Editing an antibody Fv against chorismate mutase

The target was chorismate mutase from the Terrabacteria group: MNNLRVHAVRGATTTKEDSEQEVLKETKRLLESVCDRNQITDEHQVISIFFTTTKDLQSCFPARAARKLGWTNTALMCAQEIDVEGAITKCIRIMIHYYSHLNHKPEPVYLNEAQSLRPDLNK

The starting Fv, numbered sequentially along each chain: VH: QVQLQQSGPRLVRPSQTLSLTCAISGDSVSDTEDWWSWIRQSPSRGLEWLGRTYYTDKWWNDYAVSVKSRITVNPDTSRNQFTLQLNSVTPEDTALYYCARDGGTEQRPTFYYWGQGTLVTVSS VL: QSALTQPASVSGSPGQSITISCTGTSSDIGKWDIVTWYQQHPDKAPKVLLYYVDNRLSGVSSRFSGSKSGNTASLTISGLQAEDQADYHCSSFATGYLYVFGGGTKLTVL

Backbone model:
């Protein structure tokens, strides 16, 4: 019968600067890494992708990276991350809701400076 | 507001174990958003980060290479504190010891909250 | 010696600008933008001035600014004031997700 379940996974990365080129490059890299680690191979598996950027990234919508990867039918939303003092800067976060098998365990991905948030994941 | 209160002996004999405690108020030692560190300061070496403990799906530790063979940092969730144990001390371990809270998973790893400091002398 | 190199002391007169350097390697300052500057007055714990190279903590004067180029981070204090007389420390993220500190710089305001 239907053995698919909804899962959610997070990812984060940083850019070196606020530019369209950097935002699109790093968002694409993050999306590809998360999908690879979680066996997300088909857009039809994906329910939605939620993107946030820290306030210092204003050059473009990170969701454009998903459209450039061919995700033309997926629900995408961008938002600004809450501005907490001391928080990581130049950061792009994603959350993907998707279908996978019952026993799948979501594997989050933290890249670039965002690795500092989860050193346990790279041990 | 988060506050860190240190306690422990101020004199330790060479070859013994230095033990310090950092009590936490306004936060939880097991909060997955927080990392708990020990730092020391001496005139000859300045500030030195020693190590940390933090919780995600289990307790993790990271230690500076210079002390890794002698250091243990342990949480105590029942007392909401964490401890430093440094074995086999020598006079070179004489320093002002601080505990500190790092950022966390949503913040940069910086030391925004420091304890009051404990001057520990290692001498016979 | 400390993992990051700072000058042992710097001095300046009120109203002047001074810069304190913090030099590391390609595995710490050269790799990570996680660079923090601290101010420490006598008998007090260090307090954060700047984080992530150039971000001022709330309540820190705009006279304090930071930058980074290659393996060297810099703290600049403009419009020097008597209360700026203190020790200044830098830190960086390093290999293994560890922290390293500079040796500290004593700033004297003449």
């Amino acid at each position: 019968m239907n053995n698919l379940r909804v899962h959610a996974v997070r990812g984060a990365t940083t850019t070196k600067e606020d530019s369209e080129q950097e935002v699109l490059k790093e968002t694409k890299r993050l999306l590809e890494s998360v999908c690879d680690r979680n066996q997300i191979t088909d857009e039809h598996q994906v329910i939605s992708i939620f993107f946030t950027t820290t306030k210092d990234l204003q050059s473009c919508f990170p969701a454009r990276a998903a459209r450039k990867l061919g995700w033309t039918n997926t629900a995408l939303m961008c938002a600004q991350e809450i501005d907490v003092e001391g928080a990581i800067t130049k950061c792009i976060r994603i959350m993907i809701h998707y279908y996978s098998h019952l026993n799948h365990k979501p594997e989050p991905v933290y890249l670039n400076e965002a690795q500092s948030l989860r050193p346990d994941l790279n041990k | 507001q988060v506050q860190l209160q240190q306690s422990g002996p101020r004199l330790v004999r060479p070859s013994q174990t230095l033990s310090l405690t950092c009590a936490i108020s306004g936060d939880s030692v097991s909060d997955t958003e927080d990392w708990w560190s020990w730092i020391r300061q001496s005139p000859s070496r300045g500030l030195e980060w020693l190590g940390r403990t933090y919780y995600t799906d289990k307790w993790w530790n990271d230690y500076a290479v210079s002390v890794k063979s002698r250091i243990t940092v342990n949480p105590d969730t029942s007392r909401n504190q964490f401890t430093l144990q440094l074995n086999s001390v020598t006079p070179e371990d004489t320093a002002l010891y601080y505990c500190a809270r790092d950022g966390g998973t949503e913040q940069r790893p910086t030391f925004y909250y420091w304890g009051q400091g404990t001057l520990v002398t290692v001498s016979s | 010696q400390s993992a990051l190199t700072q000058p042992a002391s710097v001095s300046g007169s009120p109203g002047q600008s001074i810069t304190i350097s913090c030099t590391g390697t390609s595995s710490d300052i050269g790799k990570w933008d996680i660079v923090t500057w601290y101010q420490q007055h006598p008998d007090k714990a260090p307090k954060v001035l700047l984080y992530y190279v150039d971000n001022r903590l709330s309540g820190v004067s705009s006279r304090f600014s930071g930058s980074k180029s290659g393996n060297t981070a810099s703290l600049t204090i403009s419009g020097l004031q008597a209360e700026d007389q203190a020790d200044y420390h830098c830190s960086s993220f390093a290999t293994g997700y560890l922290y390293v500190f500079g040796g500290g710089t004593k700033l004297t305001v003449l």

All structures and binding effects described here came from computer prediction, and none was measured in a laboratory.

1. The first candidate combined heavy Q107Y and P109V in CDR-H3. Gln107 had rested against target Ala87, while Pro109 had no consistent target contact. Computed binding went up over the starting design, making this candidate the reference. Tyr107 only grazed target Arg10, Glu81 and Val84, but Val109 packed against target Gly86. Replacing a rigid proline may have helped the loop settle there, though neither edit was tested alone.

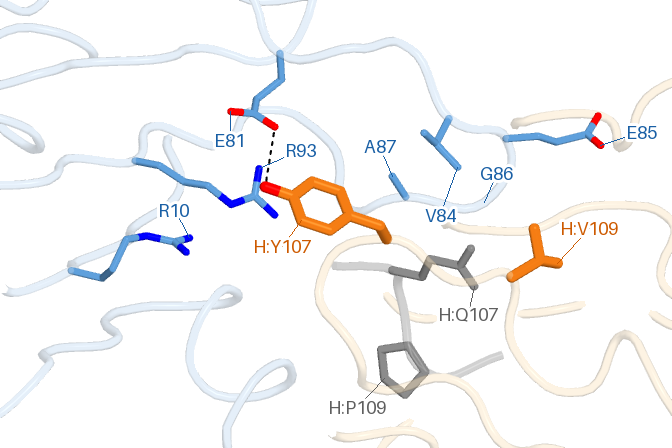
Heavy Q107Y and P109V near target Arg10, Glu81, Val84, Gly86 and Ala87, with old side chains gray, new ones orange and target residues blue. Throughout, dashed lines are the polar contacts of just the one model drawn; the text goes by what most predictions agree on, which may be fewer bonds.

2. Heavy Y54D replaced a CDR-H2 tyrosine that lay against target Asp120. The edit was predicted to weaken binding greatly and was dropped. Asp54 found no lasting contact, and the backbone hydrogen bond from heavy Asn61 to target Lys123 disappeared. Losing the ring probably cost packing, and the new negative charge may have been repelled by target Asp120.

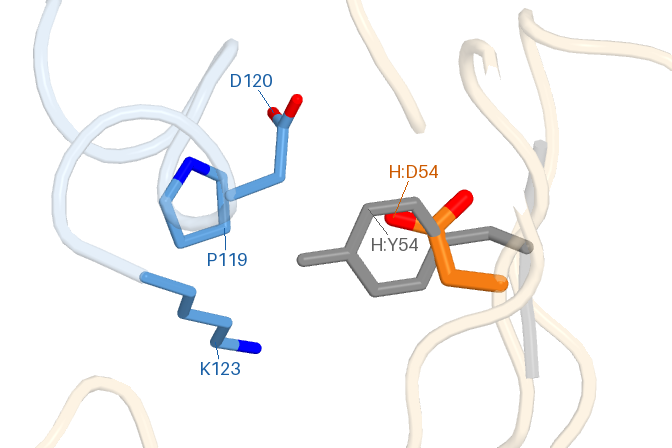
Heavy Y54D beside target Pro119, Asp120 and Lys123.

3. In CDR-L1, light I34L altered a residue that brushed target Glu113 and Ser116. Computed binding was essentially unchanged, so the reference stood. Leu34 kept only the faint contact with Glu113, suggesting that this marginal position had little preference between two similar hydrophobic shapes.

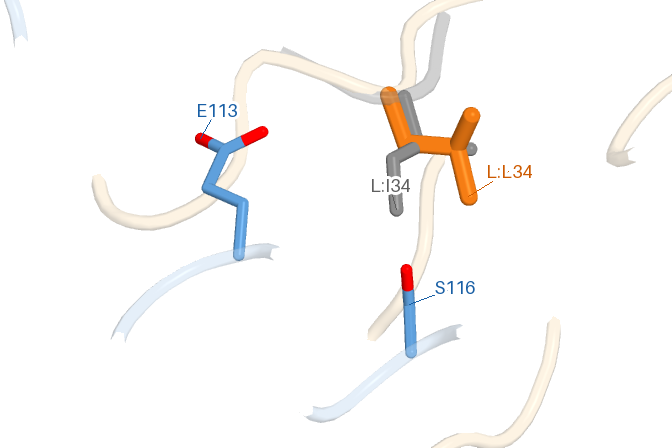
Light I34L with target Glu113 and Ser116.

4. Light W32R exchanged the CDR-L1 tryptophan packed against target Glu113 for arginine. This was computed to be strongly unfavorable, and Trp32 stayed. Arg32 still lay against Glu113 but formed no salt bridge, while heavy Thr56 lost its packing with target Asp120. A flexible, positive side chain apparently could not replace the broad indole ring, even beside an acid.

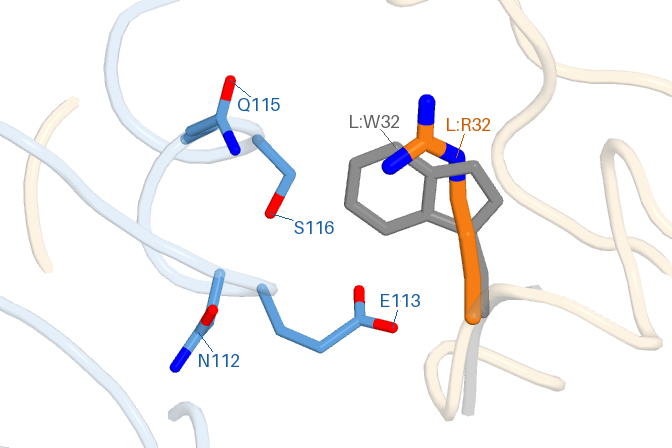
Light W32R near target Asn112, Glu113, Gln115 and Ser116.

5. Heavy E33T and W60K came together. Glu33 in CDR-H1 had no regular target partner, whereas Trp60 in CDR-H2 leaned on target Asp120 and Lys123. Computed binding went down, and neither edit was kept. Thr33 also stayed out of contact. Lys60 formed a salt bridge with Asp120, but the tryptophan's packing vanished, as did heavy Tyr54's packing and heavy Thr56's hydrogen bond with that aspartate. Those losses plausibly outweighed the charge pair, although E33T may have contributed.

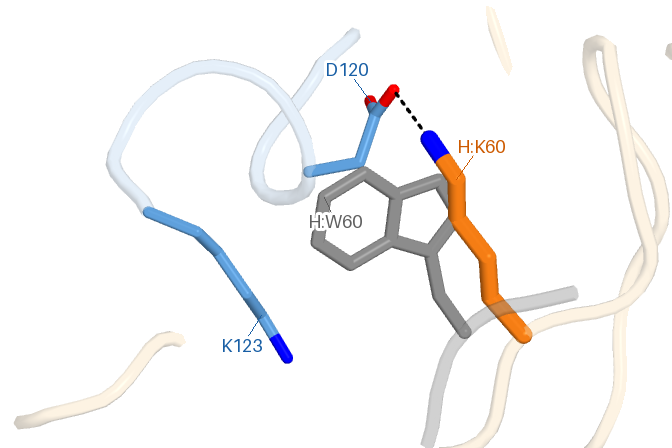
Heavy W60K beside target Asp120 and Lys123.

6. This candidate paired heavy R108N with light Y97F. Arg108 in CDR-H3 had skimmed target Gly86, while Tyr97 in CDR-L3 packed against target Gln115, Pro119 and Asn122 and hydrogen-bonded to both Gln115 and Asn122. The pair was computed to be roughly neutral and was not adopted. Asn108 had no persistent contact, and Phe97 kept the packing without the hydrogen bonds. The ring may matter more than its hydroxyl, but shifted contacts at heavy Glu106 could have masked a cost.

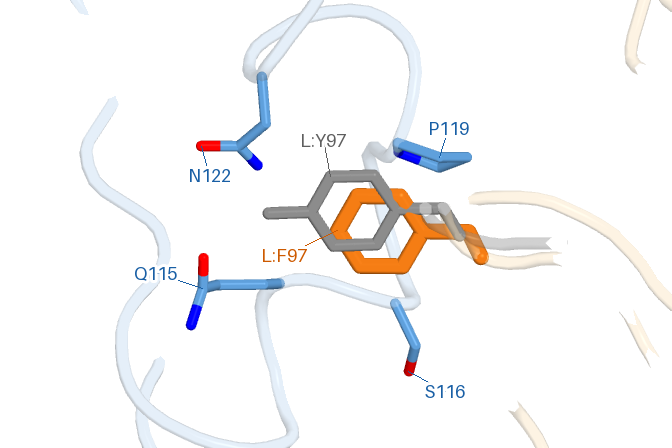
Light Y97F among target Gln115, Ser116, Pro119 and Asn122.

7. Heavy W60M was joined by heavy E106H. Trp60 had covered target Asp120 and Lys123, and Glu106 in CDR-H3 had formed salt bridges with target Arg10 and Arg93 and a hydrogen bond with target Tyr110. Together the edits were predicted to weaken binding, so both were discarded. Met60 packed only against Asp120, and His106 made a backbone hydrogen bond with target Ile88 but no salt bridges. Lost charge pairing and reduced packing were both plausible causes.

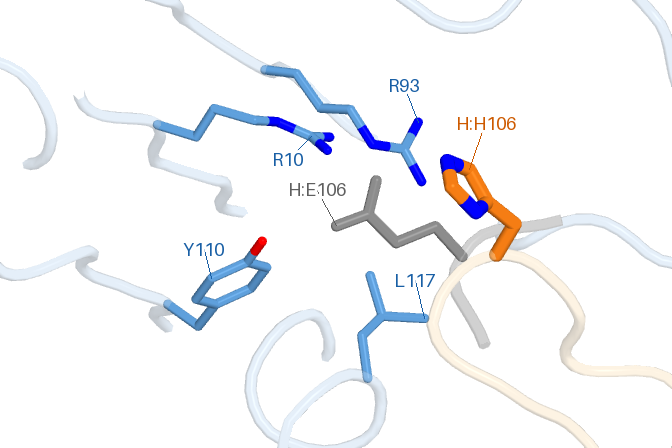
Heavy E106H with target Arg10, Arg93, Tyr110 and Leu117.

8. Heavy W60K and light W32N replaced two tryptophans, the former against target Asp120 and Lys123 and the latter against target Glu113. Computed binding went down sharply, leaving the reference in place. The candidate could not be placed reliably on the target, so no contacts could explain the result. Removing aromatic surface from both chains at once may have been too costly.

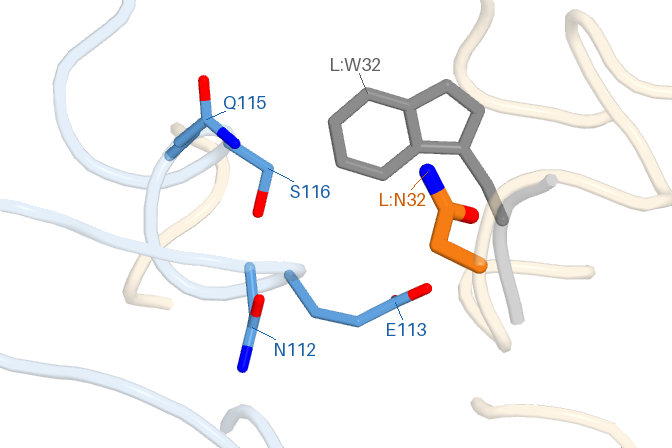
Light W32N, laid onto the reference's pose, near target Asn112, Glu113, Gln115 and Ser116.

9. Next came heavy R52Y with light Y51T. Arg52 in CDR-H2 had just reached target Pro119, while the framework residue Tyr51 packed against target Glu85 and Gly86 and hydrogen-bonded to the glycine's backbone. Computed binding held about level, and the reference was retained. Heavy Tyr52 grazed Pro119, and light Thr51 grazed Gly86. New light-chain packing against target Thr89, Glu113 and Gln115 may have offset the losses, which included heavy Thr56's contacts with target Asp120.

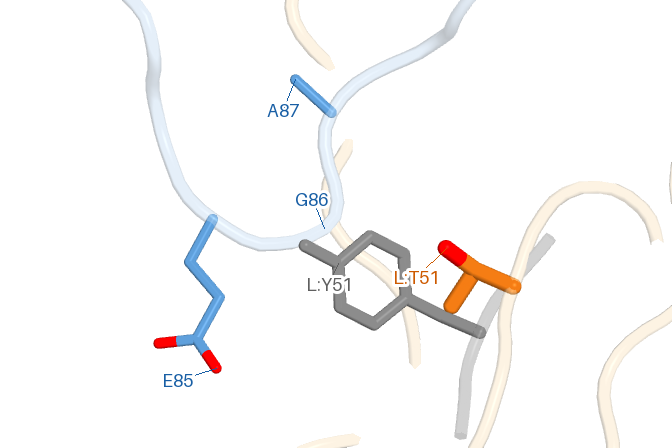
Light Y51T alongside target Glu85, Gly86 and Ala87.

10. Heavy E106K reversed the charge of the residue that bridged target Arg10 and Arg93 and hydrogen-bonded to target Tyr110. The reversal was computed to be unfavorable and was set aside. Lys106 lost those interactions and only brushed target Gly86, Ala87, Ile88 and Leu117, although its neighbors gained contacts. As with histidine, the likely problem was leaving the target's arginines without an acidic partner.

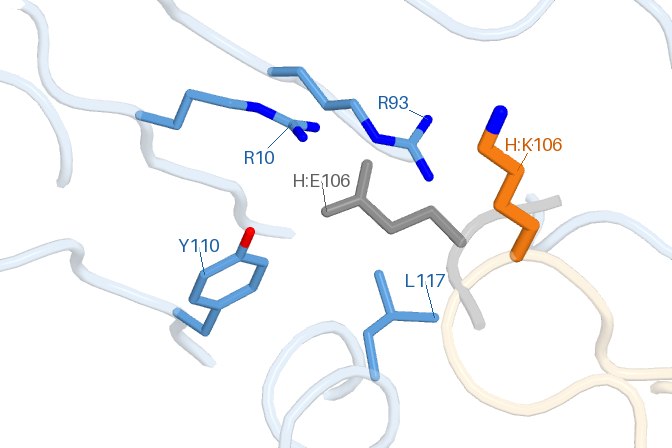
Heavy E106K with target Arg10, Arg93, Tyr110 and Leu117.

11. Light Y52I changed a CDR-L2 tyrosine lying across target Ala87, Ile88 and Thr89. It was predicted to strengthen binding, and the candidate became the reference. Ile52 still packed against Ile88 and Thr89. Elsewhere, heavy Tyr107 now packed against target Val84 and Gly86, and heavy Tyr54 against target Pro119. The more compact side chain may have let the Fv sit closer while preserving local hydrophobic contact.

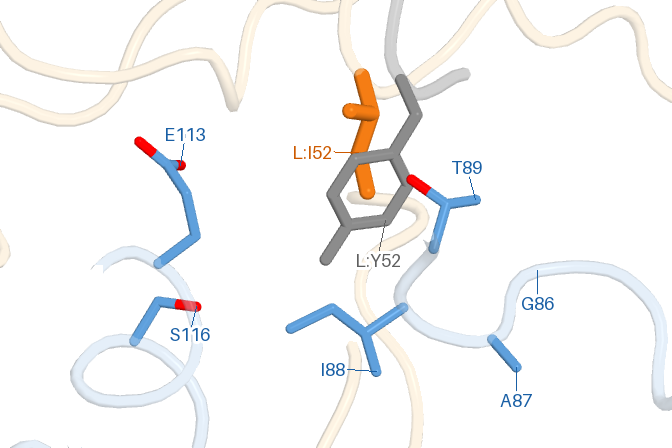
Light Y52I near target Gly86, Ala87, Ile88 and Thr89.

12. Light W32H put a smaller ring where tryptophan met target Glu113. Relative to the new reference, computed binding went down, so Trp32 remained. His32 kept the packing and added a hydrogen bond to Glu113. However, light Tyr97 lost contact with target Asn122, and heavy Tyr54 lost its hydrogen bond to target Lys123. Taken with W32R, this suggested that the large ring helped position the wider interface.

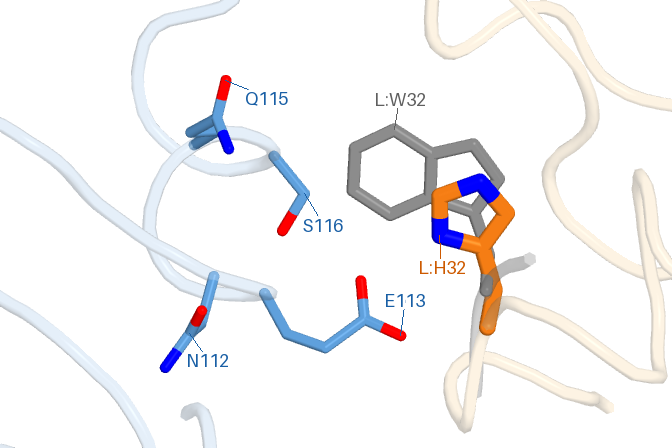
Light W32H near target Asn112, Glu113, Gln115 and Ser116.

13. Light I52V and N55D both fell in CDR-L2, where Ile52 packed against target Ile88 and Thr89 and Asn55 lightly touched Thr89. The combination was computed to be highly unfavorable and was not carried forward. Both new residues merely skimmed Thr89, and light Tyr51 lost a hydrogen bond to the backbone of target Ala87. Valine was perhaps too short, but its effect could not be separated from that of the added charge.

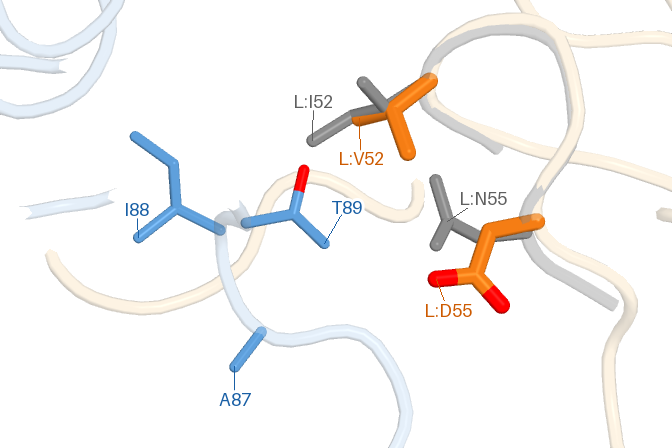
Light I52V and N55D beside target Ala87, Ile88 and Thr89.

14. Heavy W60Y substituted tyrosine for the tryptophan against target Asp120 and Lys123. Computed binding hardly moved, and the reference kept Trp60. Tyr60 packed against both residues, which neither lysine nor methionine had done, so either aromatic ring seemed adequate.

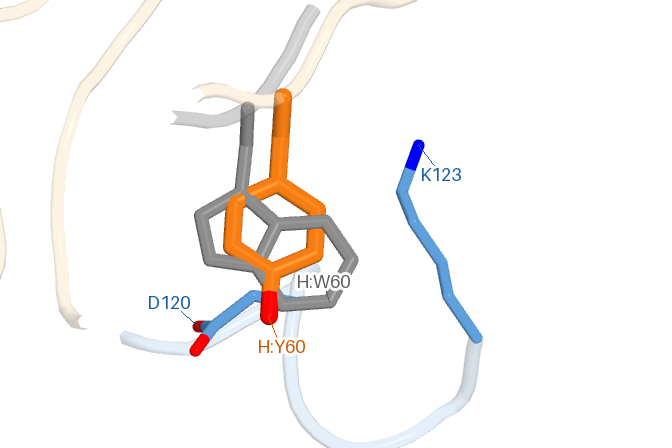
Heavy W60Y beside target Asp120 and Lys123.

The best design overall was candidate 11, carrying heavy Q107Y, heavy P109V and light Y52I, with computed binding far above that of the start: VH: QVQLQQSGPRLVRPSQTLSLTCAISGDSVSDTEDWWSWIRQSPSRGLEWLGRTYYTDKWWNDYAVSVKSRITVNPDTSRNQFTLQLNSVTPEDTALYYCARDGGTEYRVTFYYWGQGTLVTVSS VL: QSALTQPASVSGSPGQSITISCTGTSSDIGKWDIVTWYQQHPDKAPKVLLYIVDNRLSGVSSRFSGSKSGNTASLTISGLQAEDQADYHCSSFATGYLYVFGGGTKLTVL

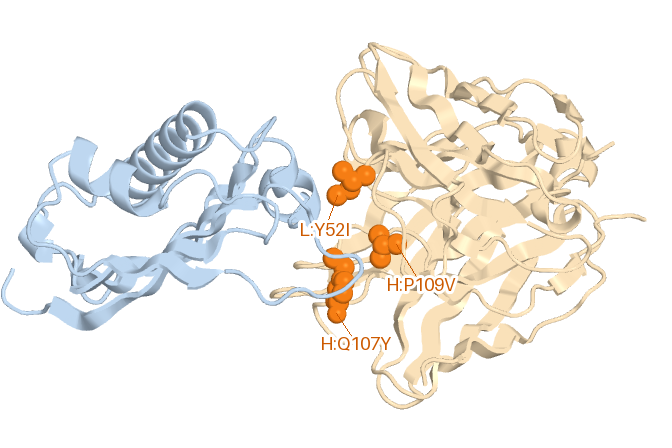
The final complex, with the target pale blue, the binder pale orange and side chains that differ from the start shown as orange spheres.

Against this target, the predictions favored a close fit to its loop from Val84 to Thr89. Heavy Tyr107 and Val109, introduced together, packed there, while the backbones of heavy Arg108 and Val109 hydrogen-bonded to target Gly86. At light position 52, isoleucine was preferred to tyrosine against target Ile88 and Thr89.

They also favored an acid at heavy position 106, facing target Arg10 and Arg93, and aromatic side chains along the target stretch from Glu113 to Lys123. That meant tryptophan at light 32, tyrosine at heavy 54, tryptophan or tyrosine at heavy 60, and probably a ring at light 97. Heavy Trp35 and light Phe93 packed there too but were never varied.

The predictions argued against reversing the charge at heavy 106, shortening light Ile52 while adding an acid at light 55, and trading the rings at light 32, heavy 54 or heavy 60 for charged or small polar residues, even when a new salt bridge or hydrogen bond resulted.